Interviewer: The target is a dual specificity protein phosphatase family protein.

Target sequence: MSKEKHGAPKFEYNYITDGIYIGTNLCCQTHFNGELKKKGIMADVSLEEEKIDSPFGAYFYAWIPVKNHTAPKQEQLEFGVLTLKNLVAMKQKIYLHCKNGHGRAPTMMAAYLIKTRGMSPANAEKFIKKQRPSIHLEPVQRKALIKFYKNHRA

Starting minibinder: SLAERVREKFEELKKAFYEKGLGDKISFEVYDDPEDGRLYVRLTIPKDLLKTKDPEKRKERIELLDKFLQDNLEFLLKNGVFNITIKEN

Predicted structure:
Amino acid sequence: MSKEKHGAPKFEYNYITDGIYIGTNLCCQTHFNGELKKKGIMADVSLEEEKIDSPFGAYFYAWIPVKNHTAPKQEQLEFGVLTLKNLVAMKQKIYLHCKNGHGRAPTMMAAYLIKTRGMSPANAEKFIKKQRPSIHLEPVQRKALIKFYKNHRA
Amino acid sequence: SLAERVREKFEELKKAFYEKGLGDKISFEVYDDPEDGRLYVRLTIPKDLLKTKDPEKRKERIELLDKFLQDNLEFLLKNGVFNITIKEN
Repeated sequence: MSKEKHGAPKFEYNYITDGIYIGTNLCCQTHFNGELKKKGIMADVSLEEEKIDSPFGAYFYAWIPVKNHTAPKQEQLEFGVLTLKNLVAMKQKIYLHCKNGHGRAPTMMAAYLIKTRGMSPANAEKFIKKQRPSIHLEPVQRKALIKFYKNHRA
Repeated sequence: SLAERVREKFEELKKAFYEKGLGDKISFEVYDDPEDGRLYVRLTIPKDLLKTKDPEKRKERIELLDKFLQDNLEFLLKNGVFNITIKEN
């Protein structure tokens, strides 16, 4: 069997909790995706450093750029979590993404669960992986979550 | 007007950060999109605004942004697109 080659991401996503979805960057190329709008998802939060979104039609867009295969800095985790908390409090459904939705976005979601529900980093990752089996956090991303947990427990 | 009310809220945020020596780095734009009739707001937060070596100053800046969103997000969402951009240095 030949090696599989990684291609461009496909449009796919999973519901995690609290109205927050995680998926690929194909939500937002020239406009905010109509399937997401039909579900009432109107907030776009991107961690993809490689490309800024064009989410016309969405109500809210936050761009918190994190280089692929790296961890968000602590201040980025803090800002992302406060952003997610405020959107959830306003009953907004949120599309949280990076390029593939495997590392950077799940790291931010884990930080949200740590802060809002007091989960350990391991339990937060398990919770997210149950909903989106394709996630794969890098060691540096897990390390950043351990630091965040020590400083930001609910 | 609505646009003037929105500008006033963001000027208050900018003023609060100016008092901490960072006002020149926060910018915002308020504009109407004539094609869809919505009021658009873009707030640009440079990455170094939140990146400080003093943990108490970082906490203070985060709490100020948190309170701004808590006080204003519903109003902003009902009336426009709120774009928050963190620029890399």

Designer: Every structure here, and every verdict on whether binding grows, fades or holds, comes from computation rather than measurement.

Interviewer: What happens with the first candidate, L50K/L77R?

Designer: Predicted binding is much weaker. The binder's Leu50, in a loop, rests against target Glu75 and Phe79, while Leu77, in its second helix, meets target Tyr59, Phe60 and Gln92. The candidate has no reliable bound arrangement. Charged side chains probably suit these aromatic patches poorly, though neither substitution can be blamed alone.

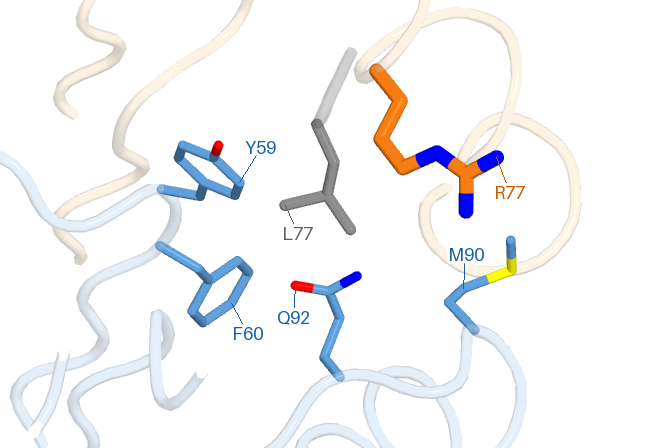
L77R overlaid on the parent's pose, with the old side chain gray, the new one orange, and target Tyr59, Phe60, Met90 and Gln92 blue. These views use one predicted model apiece and draw its polar contacts as dashes; only those that persist from model to model count as bonds in the text.

Interviewer: How does E74M/V81I fare?

Designer: The pair is predicted to impair binding. Position 74, in the binder's second helix, touches target Met90 as either glutamate or methionine. Position 81, in its third strand, only grazes target Ala58 and Tyr59 before and after. Binder Arg58 gains packing against target Glu78, so the contacts don't explain the decline.

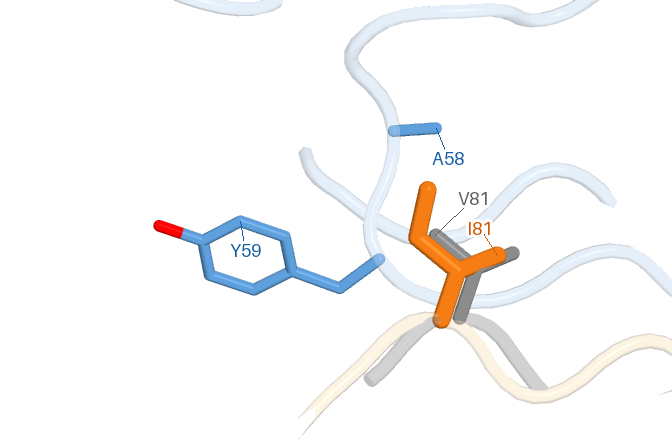
V81I beside target Ala58 and Tyr59.

Interviewer: And I84L, in the third strand?

Designer: Predicted binding is weaker. Binder Ile84 forms backbone hydrogen bonds with target Tyr61 and Trp63 and nestles against Phe60, Ala62 and Phe79. Leucine keeps all but the Phe60 contact, suggesting that isoleucine's branching near the backbone fills this space better.

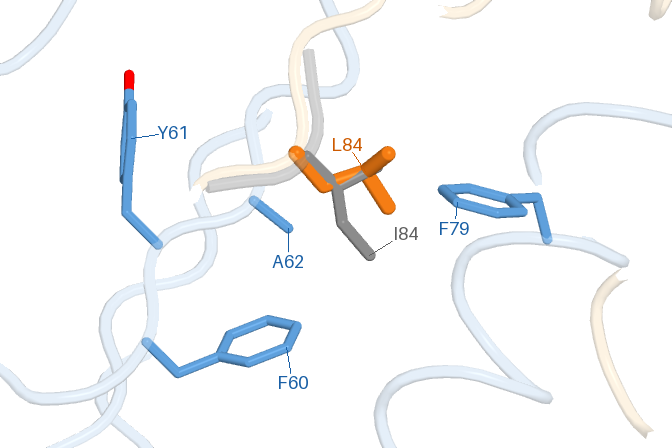
I84L with target Phe60, Tyr61, Ala62 and Phe79.

Interviewer: What does L77Y do?

Designer: It is predicted to impair binding severely. Where leucine fits against target Tyr59, Phe60 and Gln92, tyrosine leaves the binder without a dependable placement. The larger, rigid ring may not fit there.

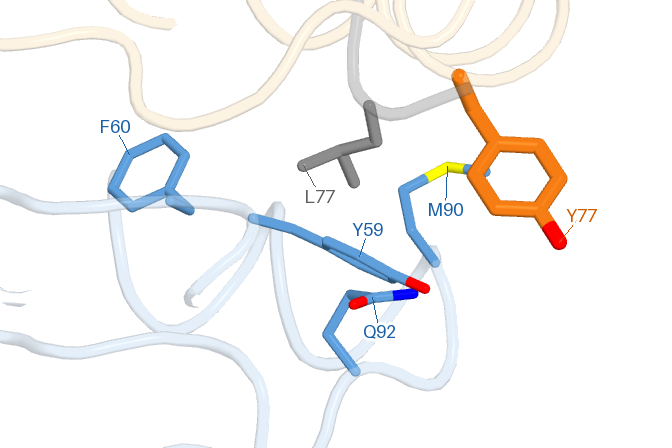
L77Y overlaid on the parent's pose, near target Tyr59, Phe60, Met90 and Gln92.

Interviewer: What about G80R?

Designer: Here predicted binding is weaker. Gly80, in the binder's third strand, brushes target Tyr59, whereas arginine finds no lasting partner, although binder Glu35 picks up target Phe56. Glycine may allow a backbone shape that arginine adopts less easily.

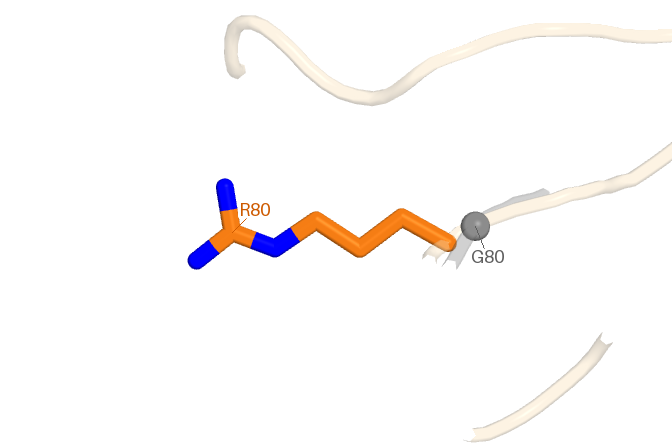
G80R, with no target residue near enough to be drawn.

Interviewer: How does the loop substitution K51Y compare?

Designer: It is predicted to impair binding. Binder Lys51 hardly reaches target Glu75, while tyrosine lies against target Lys73, Glu75 and Gln76 and hydrogen-bonds to Gln76. These added contacts leave the result unexplained.

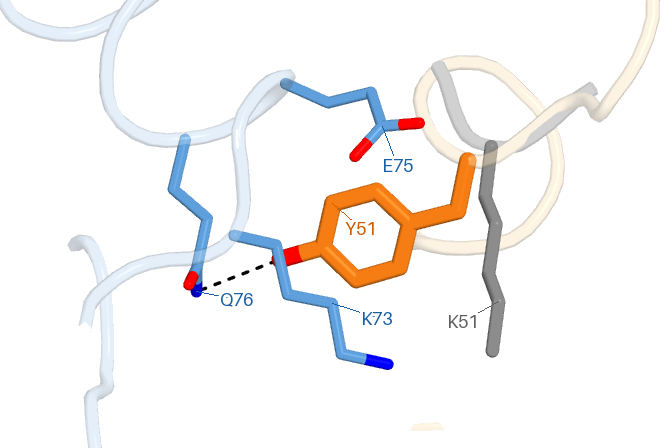
K51Y beside target Lys73, Glu75 and Gln76.

Interviewer: And T85I, in the third strand?

Designer: Predicted binding is stronger, and this candidate becomes the parent sequence. Threonine touches target Trp63, while isoleucine spans both Tyr61 and Trp63. Binder Leu77 also gains target Met90. Trading a hydroxyl for more hydrocarbon plausibly covers the aromatic rings better.

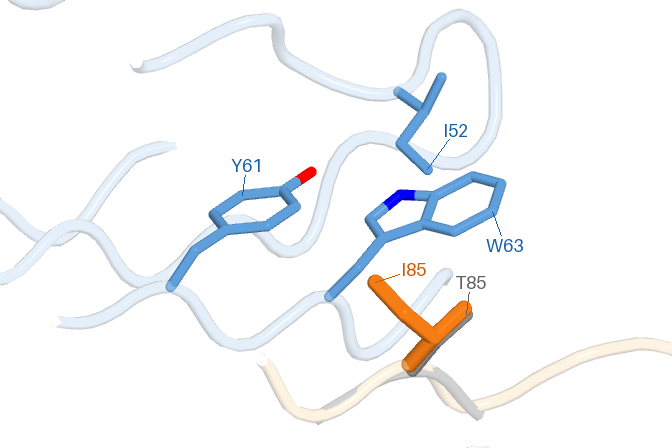
T85I with target Ile52, Tyr61 and Trp63.

Interviewer: What does L73W/L77S do to that parent?

Designer: It makes predicted binding far weaker, with no trustworthy bound structure. In the parent's second helix, Leu73 sits against target Phe60, Asn86, Leu87 and Met90, and Leu77 covers the adjoining patch. Tryptophan may crowd its site while serine leaves a gap, but their effects can't be separated.

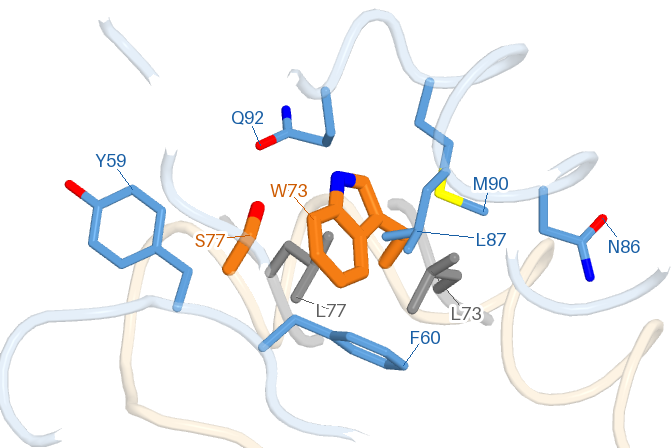
L73W/L77S with target Tyr59, Phe60, Asn86, Leu87, Met90 and Gln92.

Interviewer: What about D66L, in the same helix?

Designer: It is predicted to impair binding greatly. Binder Asp66 touches target Leu82 and hydrogen-bonds to Asn86, and leucine keeps only the Leu82 contact. Target Asn86 also loses packing from binder Leu69 and a backbone hydrogen bond with binder Gln70, while binder Ile45 leaves target Phe79. The aspartate seems to help position the helix.

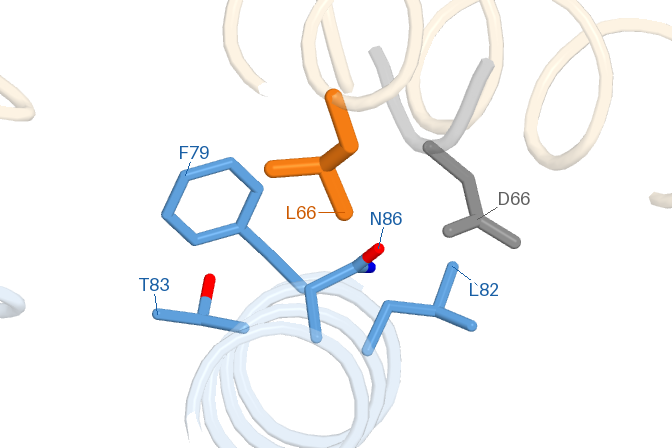
D66L near target Phe79, Leu82, Thr83 and Asn86.

Interviewer: How does L69K/I85F turn out?

Designer: Predicted binding is much weaker. The parent's helical Leu69 contacts target Leu82 and Asn86, and its Ile85 covers target Tyr61 and Trp63, but this candidate cannot be placed with confidence. Burying lysine's charge could be costly, though the bulkier phenylalanine may contribute too.

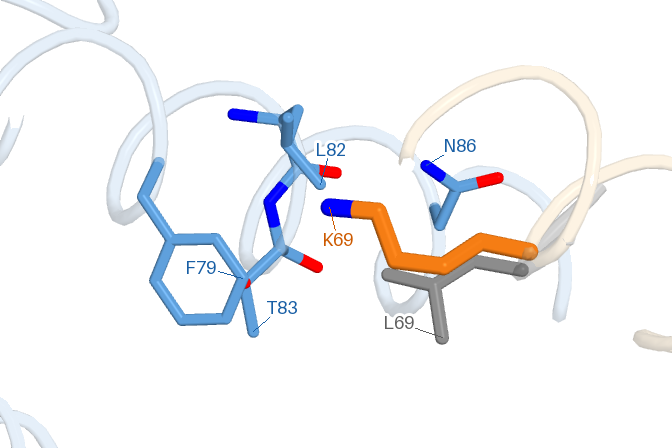
L69K overlaid on the parent's pose, near target Phe79, Leu82, Thr83 and Asn86.

Interviewer: And L69I on its own?

Designer: That is predicted to impair binding sharply. Isoleucine still touches target Asn86 but exchanges Leu82 for Phe79. Binder Ile62 loses target Phe79, and binder Gln70 loses its backbone hydrogen bond with target Asn86. Shape appears to matter here, and branching near the backbone generally suits helices less well.

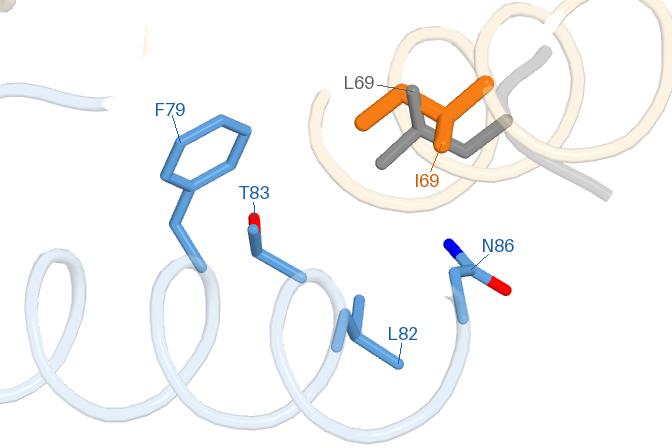
L69I with target Phe79, Leu82, Thr83 and Asn86.

Interviewer: What follows from F82Y?

Designer: Predicted binding becomes far weaker. Phe82, in the binder's third strand, leans on target Phe60 and pairs its backbone with target Tyr59 and Tyr61. Tyrosine retains the packing but loses those hydrogen bonds. Binder Arg58 and Ile62 also lose target Glu75 and Phe79, respectively. Accommodating the hydroxyl may pull the strand out of alignment.

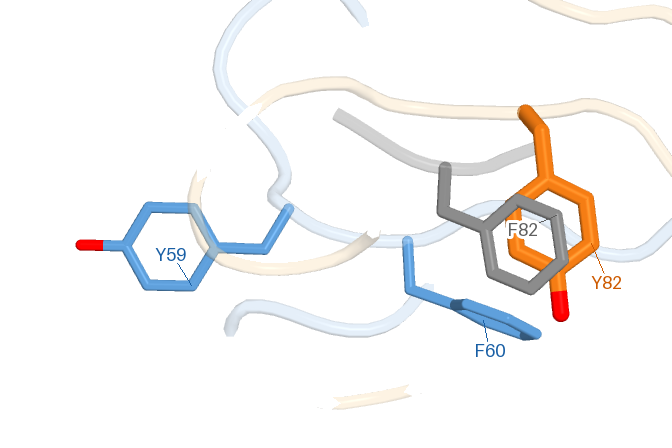
F82Y beside target Tyr59 and Phe60.

Interviewer: How about L73T/N83L?

Designer: Predicted binding is about the same, so the parent sequence stays. Threonine keeps only target Met90 from leucine's partners. The binder shifts, and its position 83, formerly resting on target Tyr61, takes up backbone pairing with Tyr59 and Tyr61 and packing against Phe60. Binder Phe82 now meets target Ala58 and Tyr59, and binder Arg38 hydrogen-bonds to that alanine's backbone. These gains may offset the helix's lost contacts.

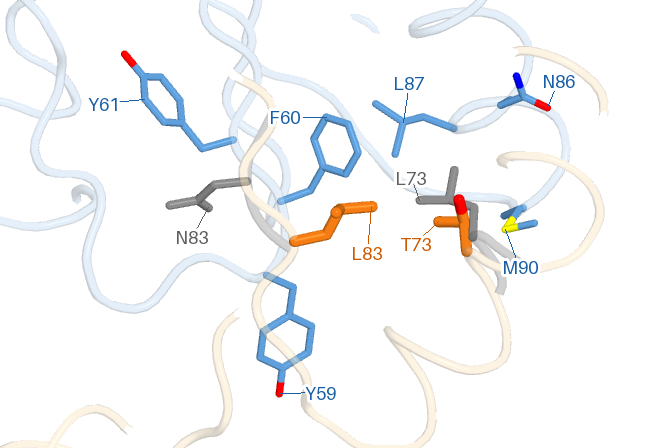
L73T/N83L with target Tyr59, Phe60, Tyr61, Asn86, Leu87 and Met90.

Interviewer: What does I62L/L73F do?

Designer: This pair in the second helix is predicted to impair binding heavily. Phenylalanine keeps the partners of binder Leu73, but position 62 loses target Phe79 and Leu82, retaining only Glu78. Binder Leu69 and Gln70 both lose target Asn86, though binder Asp33 gains target Phe56. Either substitution might unseat the helix.

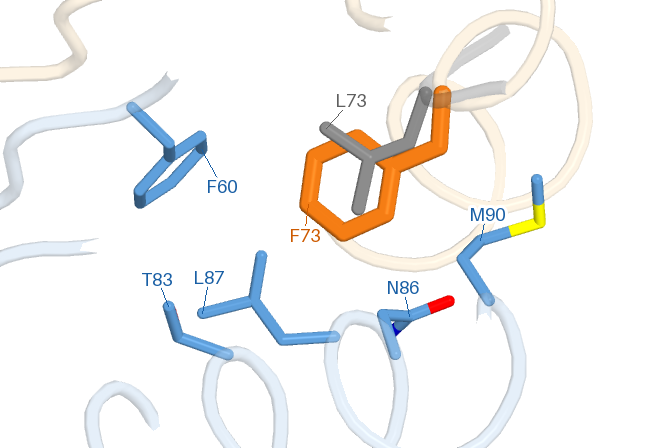
L73F among target Phe60, Thr83, Asn86, Leu87 and Met90.

Interviewer: And K47A/I86W?

Designer: Together they are predicted to improve binding, and both join the parent sequence. The binder's loop residue Lys47 only skims target Pro65 and Gln76, and alanine makes no persistent contact. In the third strand, tryptophan preserves isoleucine's backbone bond to target Trp63 and its packing against Ile64, Pro65 and Phe79, while also reaching Glu75 and Gln76.

Salt bridges form from binder Asp66 to target Lys85 and from binder Glu88 to target Lys73, although binder Ile62 loses target Phe79. The broad ring probably covers more surface, and removing a positive charge near target Lys73 may help, but neither substitution is assessed alone.

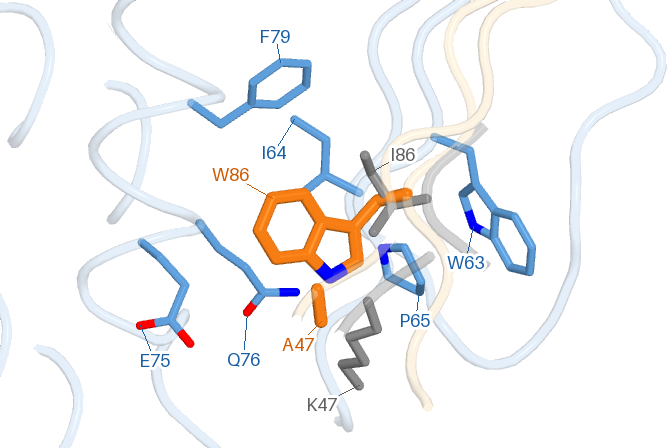
K47A/I86W with target Trp63, Ile64, Pro65, Glu75, Gln76 and Phe79.

Interviewer: What happens with N83D?

Designer: Predicted binding is essentially unchanged, and the substitution isn't kept. Asparagine and aspartate both lie against target Tyr61, suggesting that this strand position tolerates a negative charge.

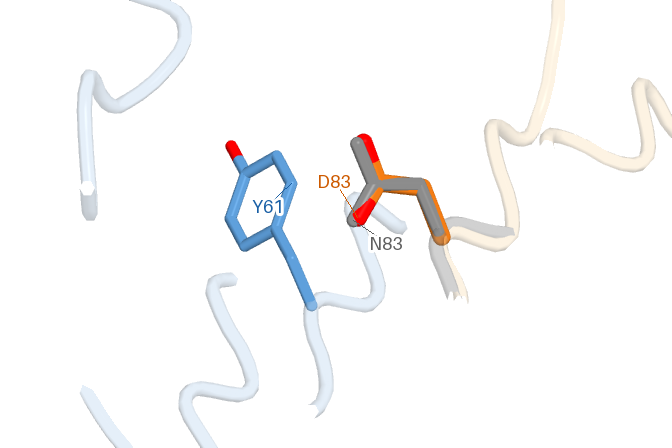
N83D beside target Tyr61.

Interviewer: Which design is best overall?

Designer: The one carrying K47A/T85I/I86W. Its predicted binding is much stronger than the starting design's, and its interface is modelled with confidence.

Final sequence: SLAERVREKFEELKKAFYEKGLGDKISFEVYDDPEDGRLYVRLTIPADLLKTKDPEKRKERIELLDKFLQDNLEFLLKNGVFNIIWKEN

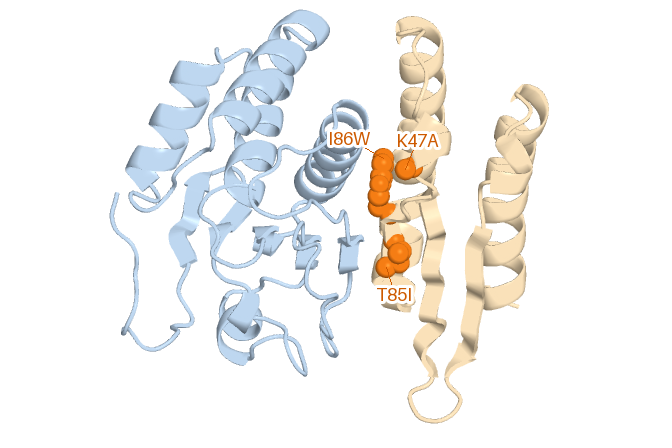
The final complex, with the target pale blue, the binder pale orange and the side chains of K47A/T85I/I86W as orange spheres.

Interviewer: So what does this target want from a binder?

Designer: The predictions favor a strand that pairs with the backbone of target Tyr59, Tyr61 and Trp63 and carries well-fitted hydrophobic side chains. On the binder, that means Phe82, Ile84 and Ile85, plus Trp86 in combination with Ala47. Position 83 is more permissive.

Alongside the strand, they favor a helix presenting Ile62, Leu69, Leu73 and Leu77, with Asp66 as a polar partner for target Lys85 and Asn86. A smaller residue at binder position 73 is tolerated together with N83L and a shifted pose.

They argue against large or polar replacements for binder Leu77, leucine at 66, arginine at 80 and tyrosine at 51. Even the modest-looking I84L, L69I and F82Y weaken predicted binding, so exact fit appears to matter more than chemical similarity or extra contacts.